# Editing a nanobody against a Roadblock/LAMTOR2 protein

The starting design was a 113-residue nanobody set against a Roadblock/LAMTOR2 domain-containing protein from a Candidatus Lokiarchaeota archaeon.

Target: MSKAEIEPKLAGIMSEIAEVEGIVAFDPKGDVISGQTIGGDDVQKIAKTASDLLPRLTLLGSSIQKGSPREVTIGLTKGYAIIVFGTKYSIMCFVGEDAKTQLGLLSRQIKEIAN

Starting nanobody: EVQLVESGGGVVQPGGSLRLSCVASRISIRYNTMAWYRQTPGNQRDWLATIVNDRKMKYADSVKGRFTVSRDNAKNTVYLQMNSLRPEDTALYYCRDQNRQYWGQGTLVTVSS

Computed backbone of the complex, before any changes:
Amino acid sequence: MSKAEIEPKLAGIMSEIAEVEGIVAFDPKGDVISGQTIGGDDVQKIAKTASDLLPRLTLLGSSIQKGSPREVTIGLTKGYAIIVFGTKYSIMCFVGEDAKTQLGLLSRQIKEIAN
Amino acid sequence: EVQLVESGGGVVQPGGSLRLSCVASRISIRYNTMAWYRQTPGNQRDWLATIVNDRKMKYADSVKGRFTVSRDNAKNTVYLQMNSLRPEDTALYYCRDQNRQYWGQGTLVTVSS
């Protein structure tokens, strides 16, 4: 899926789901393909930080003999983050405290965009 | 290439109001998340307000209640209505396309007696 195809899909999630505070697509190097947040967040820094998790998650998956990471959901003191690791690019989405019930929907929608 | 052009800056007394405009070209802002920032000399750009759509907007605490972000998709324009201006609001004000991370050139606001 090209950048031009990804942008409208990410924008759709951002605009249609009120609880979404940010959504970012990035390549394996951690460079932003497309991304937006509702605050003043540094999208490139978010993407780089999220991509840096992949080596550690890969070691974990290998250590328990379950293979490569597909996704991670992170519970945080003020919200949640979901990262889906695709073959060509990955997508991270984050939400506030009240959005726990939206995580399943978001995960499914993000996976459809990421492959 | 995408261009964002801010206008509406100027000199105003404390307590006054200004309305900034940001006209976008080569993209439609209808589906883009747009934001306003400001910068004083020697400092990083400070985020002020973001608009995703008419029902999804966010403001920094320093401007909440005084500033209002809006847009007119037909004119491909984002606005920042600034009320109850204070001397500390003196800065160069930037519009930003959050989807593509493009910055405008800025418009200067000076609040002084």
């Amino acid at each position: 899926m090209s950048k031009a195809e990804i942008e409208p899909k990410l924008a759709g999630i951002m605009s249609e789901i009120a609880e979404v505070e940010g959504i970012v697509a990035f390549d394996p190097k951690g460079d932003v393909i497309s991304g937006q947040t509702i605050g003043g967040d540094d999208v490139q820094k978010i993407a780089k930080t999220a991509s840096d998790l992949l080596p550690r998650l890969t070691l974990l998956g290998s250590s328990i003999q379950k293979g490569s990471p597909r996704e991670v959901t992170i519970g945080l003191t003020k919200g949640y983050a979901i990262i889906v690791f695709g073959t060509k690019y990955s997508i991270m989405c984050f939400v506030g405290e009240d959005a726990k019930t939206q995580l399943g929907l978001l995960s499914r929608q993000i996976k459809e965009i990421a492959n | 290439e995408v261009q964002l052009v801010e206008s509406g800056g100027g000199v105003v007394q404390p307590g006054g109001s200004l309305r900034l405009s940001c006209v976008a070209s080569r993209i439609s802002i209808r589906y883009n998340t747009m934001a306003w920032y400001r910068q004083t000399p020697g400092n990083q750009r400070d985020w002020l307000a973001t608009i995703v759509n008419d029902r999804k907007m966010k403001y920094a605490d320093s401007v909440k209640g005084r500033f209002t972000v809006s847009r007119d998709n037909a004119k491909n324009t984002v606005y920042l209505q600034m009320n109850s201006l204070r001397p500390e609001d003196t800065a160069l004000y930037y519009c930003r396309d959050q989807n593509r991370q493009y910055w405008g050139q800025g418009t200067l606001v000076t609040v002084s007696s």

All structures and binding effects here came from computation, not measurement. Numbering runs sequentially along each chain rather than following an antibody scheme.

All three binding loops reached the target. In CDR1, Thr33 hydrogen-bonded to target Gln36. In CDR2, Thr50, Lys56 and Lys58 gathered around target Ile38, while Val52, Asn53 and Lys56 engaged the target's Met14 to Val20 stretch. In CDR3, Gln98 and Asn99 leaned on target Gln36, and Arg100 paired with target Glu7. Framework Trp47 covered target Gly39 and Gly40.

Each mutant was built from, and compared with, the best design so far, called the parent.

## 1. Lys58 to Phe and Asn99 to Asp

With Lys58 to Phe and Asn99 to Asp, predicted affinity fell sharply. The original residues had rested on target Ile38 and Gln36, respectively. The mutant could not be placed reliably, so neither edit could be singled out, and both were dropped.

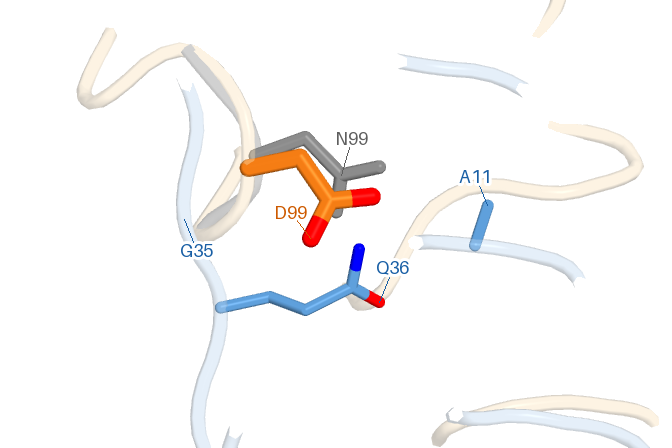
Asn99 to Asp, overlaid on the parent's pose, with the old side chain gray, the new one orange and target Ala11, Gly35 and Gln36 blue. The close-ups each come from a single predicted structure, whose polar contacts are dashed; some don't hold up in repeat predictions, and the text doesn't count them.

## 2. Tyr31 to Phe and Met57 to Lys

Changing Tyr31 to Phe and Met57 to Lys was predicted to improve binding, and this mutant became the parent. Before and after, position 31 only grazed target Ala11, and position 57 target Ile38. Binder Gln98 gained a hydrogen bond to the target's Thr37 backbone, while Arg100 lost its salt bridge. These contacts did not readily explain the gain.

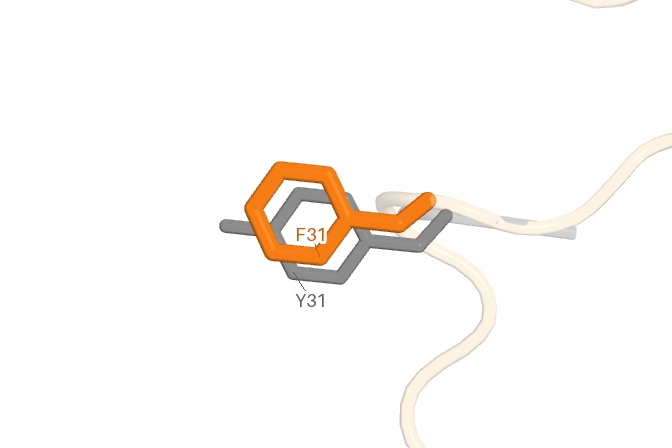
Tyr31 to Phe, with no target residue near enough to draw.

## 3. Lys58 to Val and Arg100 to Asp

For Lys58 to Val with Arg100 to Asp, the computed result was a gain, and both were kept. Valine still met target Ile38, offering a compact hydrophobic partner. Asp100 formed a salt bridge with target Lys3, despite lying near the like-charged Glu7. Binder Phe31 also settled against target Pro8 and Ala11, while Trp47 left the target's glycines. Either edit could have been responsible.

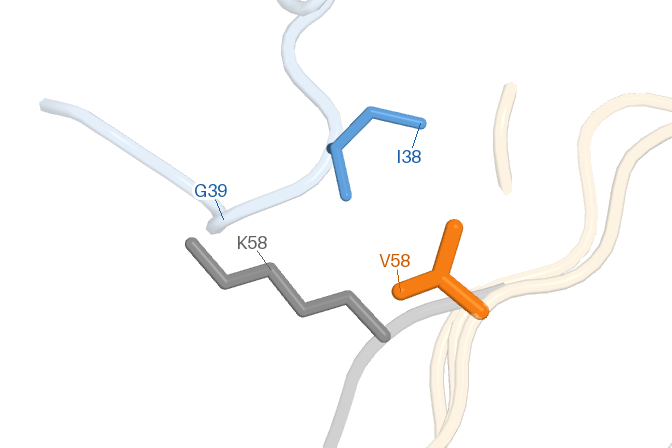
Lys58 to Val beside target Ile38 and Gly39.

## 4. Asp100 to Gln

After Asp100 to Gln, the nanobody was expected to bind far more loosely, so aspartate stayed. Glutamine hydrogen-bonded to target Lys3 and Glu7, but the salt bridge vanished, as did binder Phe31's packing. The charge pair was apparently worth more than relief from repulsion, though the CDR1 losses may also have mattered.

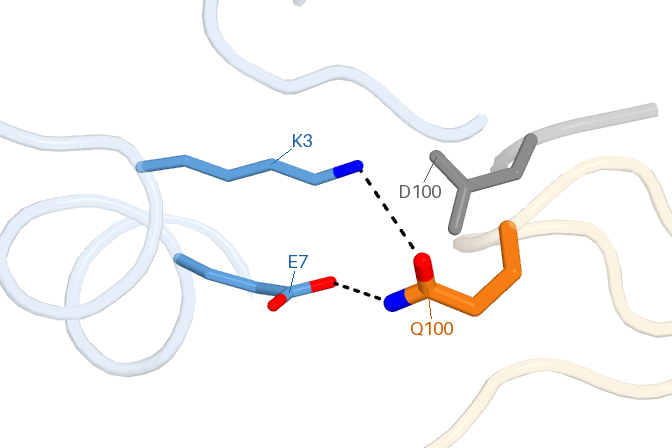
Asp100 to Gln with target Lys3 and Glu7.

## 5. Gln101 to His

Introducing Gln101 to His greatly loosened the modelled grip, and the parent stood. This CDR3 glutamine had skimmed target Asp41 through Gln44, whereas histidine lay against Val43. Binder Arg96 and Phe31 lost hydrogen bonds to target Gly40 and Gln36, respectively, suggesting that accommodating the ring disturbed more useful contacts.

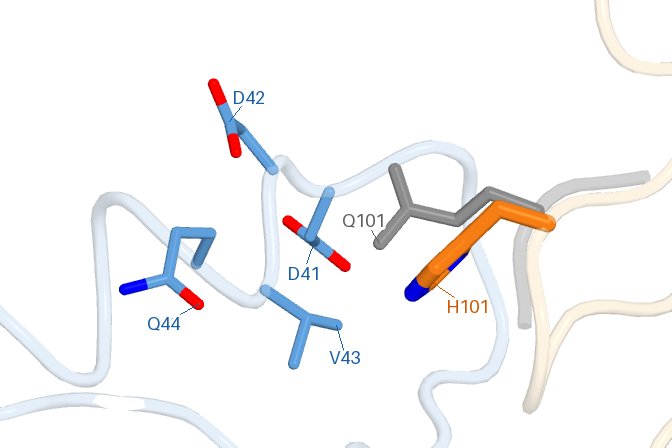
Gln101 to His near target Asp41 through Gln44.

## 6. Asn32 to Lys

The Asn32 to Lys mutant outperformed the parent in prediction and replaced it. Asparagine had hardly reached target Glu7 and Gln36. The longer, positive lysine made a salt bridge to Glu7, and binder Asn99 gained a hydrogen bond there too. These gains probably outweighed repulsion from target Lys3 and some lost CDR1 contact with Gln36.

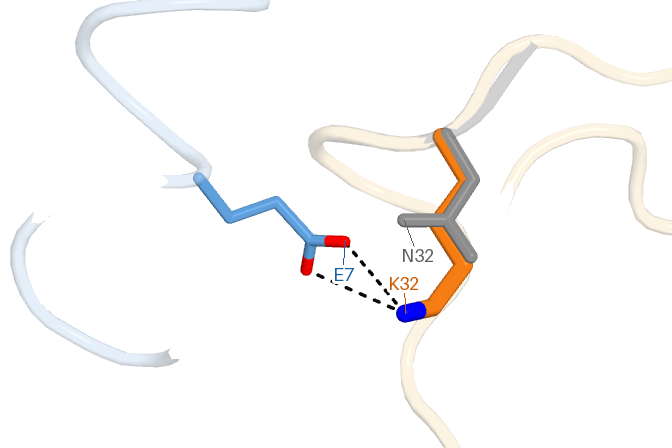
Asn32 to Lys beside target Glu7.

## 7. Val52 to Leu and Gln98 to Ser

With Val52 to Leu and Gln98 to Ser, predicted affinity dropped steeply, and neither was kept. Leucine met target Met14 and Ser15 as valine had. Serine lost glutamine's hydrogen bond to the target's Ile38 backbone, and binder Arg96 released target Gly40. Lost reach at 98 was a plausible cause, but extra bulk at 52 could not be excluded.

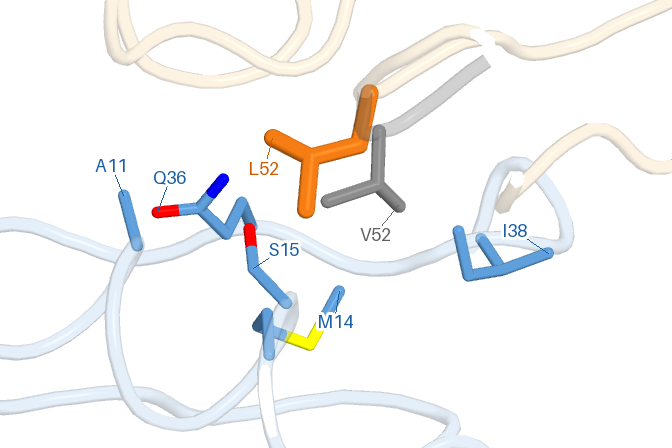
Val52 to Leu among target Ala11, Met14, Ser15, Gln36 and Ile38.

## 8. Phe31 to Leu and Lys56 to Phe

Changing Phe31 to Leu and Lys56 to Phe severely compromised predicted binding, and both were discarded. No trustworthy pose emerged. Lys56 had donated hydrogen bonds to the backbone of target Met14, Ile17 and Val20, which a phenyl ring cannot do. Removing Phe31's ring from target Pro8 and Ala11 may have contributed too.

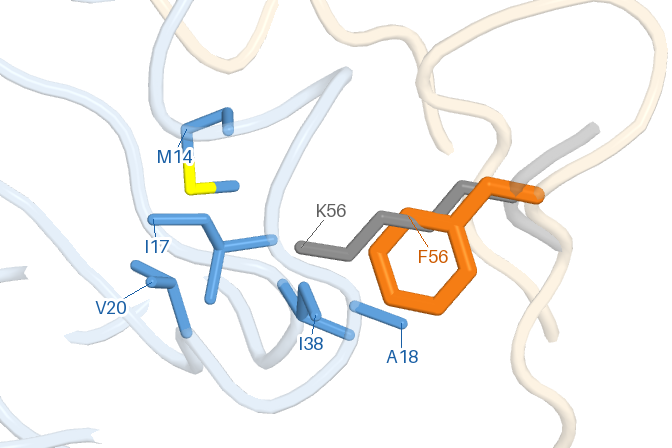
Lys56 to Phe among target Met14, Ile17, Ala18, Val20 and Ile38.

## 9. Lys32 to Tyr and Thr50 to Glu

For Lys32 to Tyr with Thr50 to Glu, the computed result was a large loss, leaving the parent in place. The mutant's position was uncertain, so explanations remained tentative. Tyrosine lacked the charge to pair with target Glu7, and glutamate put a long, charged side chain where threonine had fitted against target Ile38.

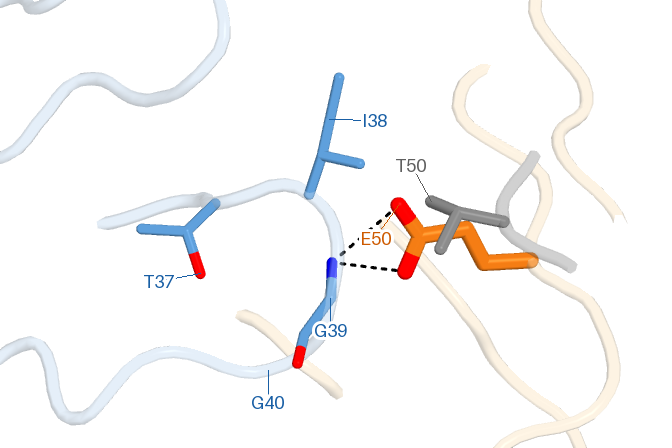
Thr50 to Glu beside target Thr37 through Gly40.

## 10. Gln98 to Asn

After Gln98 to Asn, the nanobody was expected to bind about as before, so glutamine stayed. Asparagine kept the hydrogen bond to the target's Ile38 backbone, added one to Thr37 and rested on Gly40. Either amide seemed adequate, and the extra contacts brought no clear benefit.

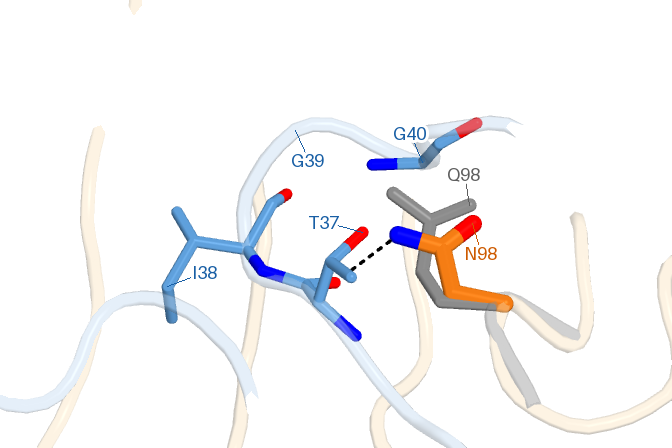
Gln98 to Asn beside target Thr37 through Gly40.

## 11. Asn53 to Leu

Introducing Asn53 to Leu left the modelled grip essentially unchanged, and the edit was not adopted. A hydrogen bond to target Ser15 gave way to packing against Ala11 and Ser15, while binder Phe31 lost its hold on Ala11. Gains and losses apparently cancelled.

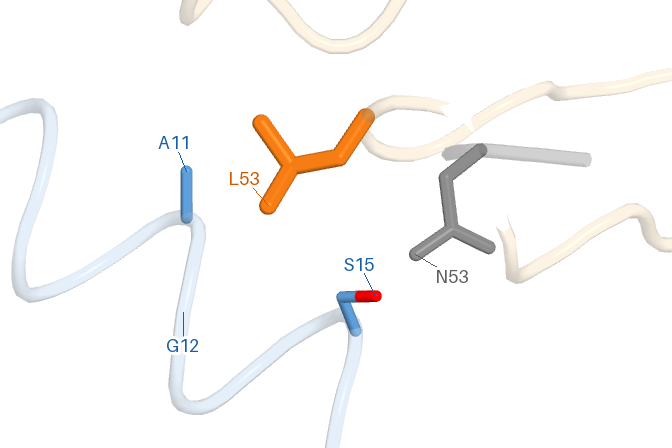
Asn53 to Leu near target Ala11, Gly12 and Ser15.

## 12. Gln101 to Val

The Gln101 to Val mutant underperformed the parent in prediction and was set aside. Glutamine had brushed target Asp41 through Gln44, but valine made no lasting contact. As with histidine, binder Arg96 lost its bond to target Gly40, hinting that Gln101 helped position CDR3.

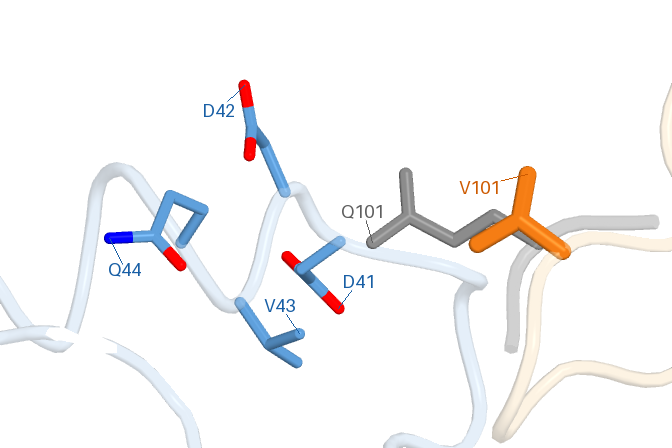
Gln101 to Val near target Asp41 through Gln44.

## 13. Asn99 to Asp

With Asn99 to Asp alone, predicted affinity fell sharply, so asparagine remained. Packing against target Gln36 survived, but a hydrogen bond to target Glu7 became an encounter between negative charges. Because the two side chains have nearly the same shape, repulsion and the lost donor were the likely causes.

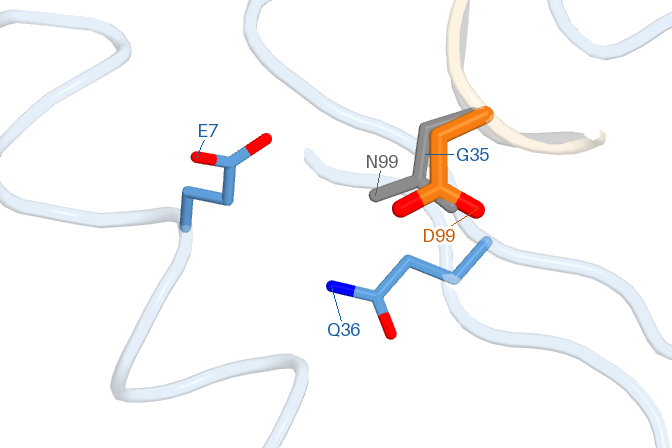
Asn99 to Asp with target Glu7, Gly35 and Gln36.

## 14. Thr50 to Ile

Changing Thr50 to Ile was predicted to damage binding severely, and threonine was retained. Threonine had both touched target Ile38 and hydrogen-bonded to its backbone, whereas the mutant found no dependable pose. Isoleucine, like glutamate earlier, is larger and lacks the hydroxyl, suggesting that this site needed a small hydrogen-bonding residue.

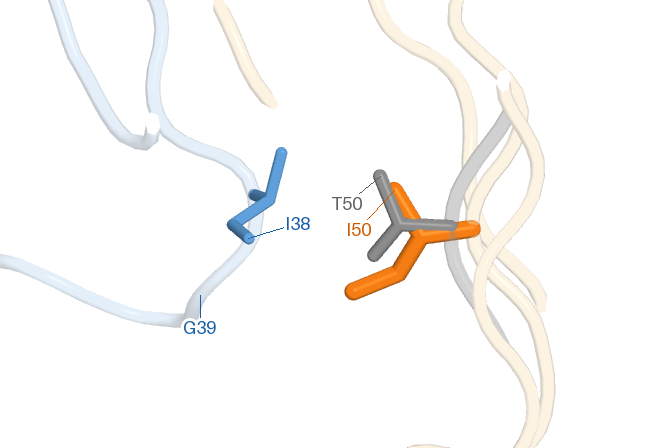
Thr50 to Ile beside target Ile38 and Gly39.

## 15. Asn53 to Phe and Gln98 to Gly

For Asn53 to Phe with Gln98 to Gly, the computed result was a heavy loss, and neither was carried forward. Phenylalanine traded the hydrogen bond to target Ser15 for packing across Ala11, Gly12 and Ser15. Glycine lost the bond to target Ile38 and may have slackened CDR3. Leucine's tolerance at 53 pointed toward the glycine, without clearing the bulkier ring.

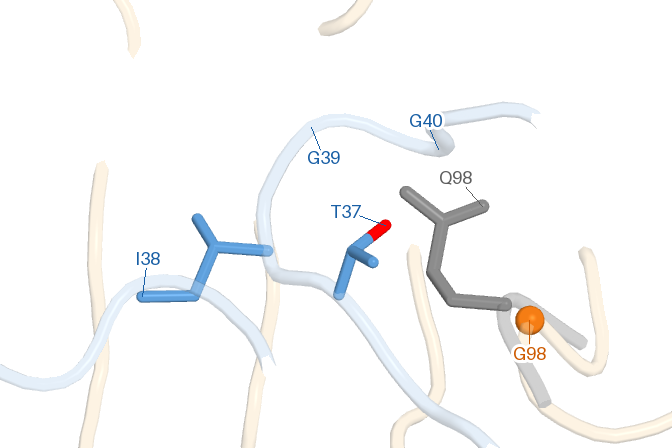
Gln98 to Gly beside target Thr37 through Gly40.

## 16. Arg96 to Gly and Gln98 to Ser

After Arg96 to Gly and Gln98 to Ser, binding was expected to be far looser, and the parent stood. Their hydrogen bonds to the backbone of target Gly40 and Ile38 disappeared, and binder Asn99 let go of target Glu7 and Gln36. Serine's new contacts with target Gln36 and Thr37 apparently could not compensate, though the two edits' effects were inseparable.

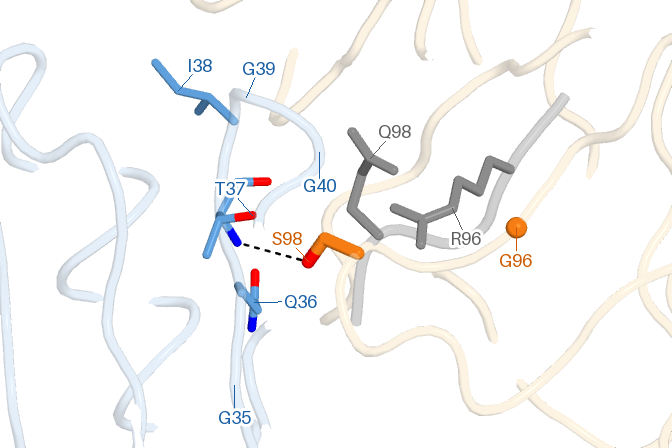
Arg96 to Gly and Gln98 to Ser along target Gly35 through Gly40.

## What the target asked of a binder

Mutant 6 was the overall best, with far better predicted binding than the start and a confidently modelled interface. It carried Tyr31 to Phe, Asn32 to Lys, Met57 to Lys, Lys58 to Val and Arg100 to Asp.

Final nanobody: EVQLVESGGGVVQPGGSLRLSCVASRISIRFKTMAWYRQTPGNQRDWLATIVNDRKKVYADSVKGRFTVSRDNAKNTVYLQMNSLRPEDTALYYCRDQNDQYWGQGTLVTVSS

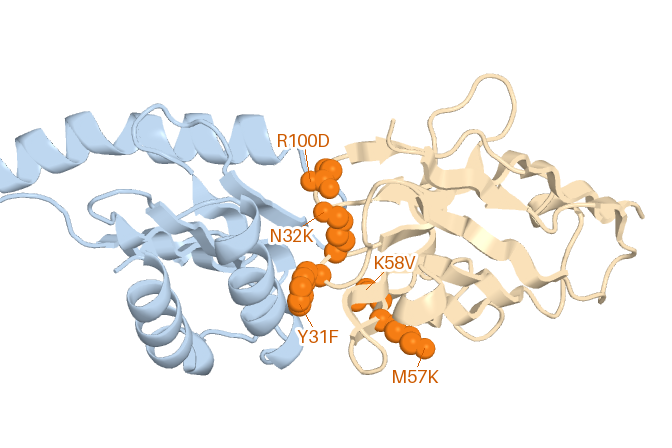
The final complex, with the target pale blue, the binder pale orange and side chains differing from the start as orange spheres.

The predictions favored side chains that hydrogen-bonded to exposed target backbone: small Thr50 and an amide at 98 for target Ile38, and probably Lys56 for the Met14 to Val20 stretch and Arg96 for Gly40, although those two were never edited alone. They also favored matched polar partners, with binder Lys32 and Asn99 facing target Glu7, and Asp100 facing target Lys3. Binder Phe31, Val52 and Val58 supplied hydrophobic packing, while position 53 accepted asparagine or leucine.

On the binder, the predictions argued against a negative charge at 99, neutralizing 100, enlarging 50, or replacing Gln101 despite its faint contacts. Serine or glycine at 98 also looked worth avoiding, though that evidence came only from paired edits.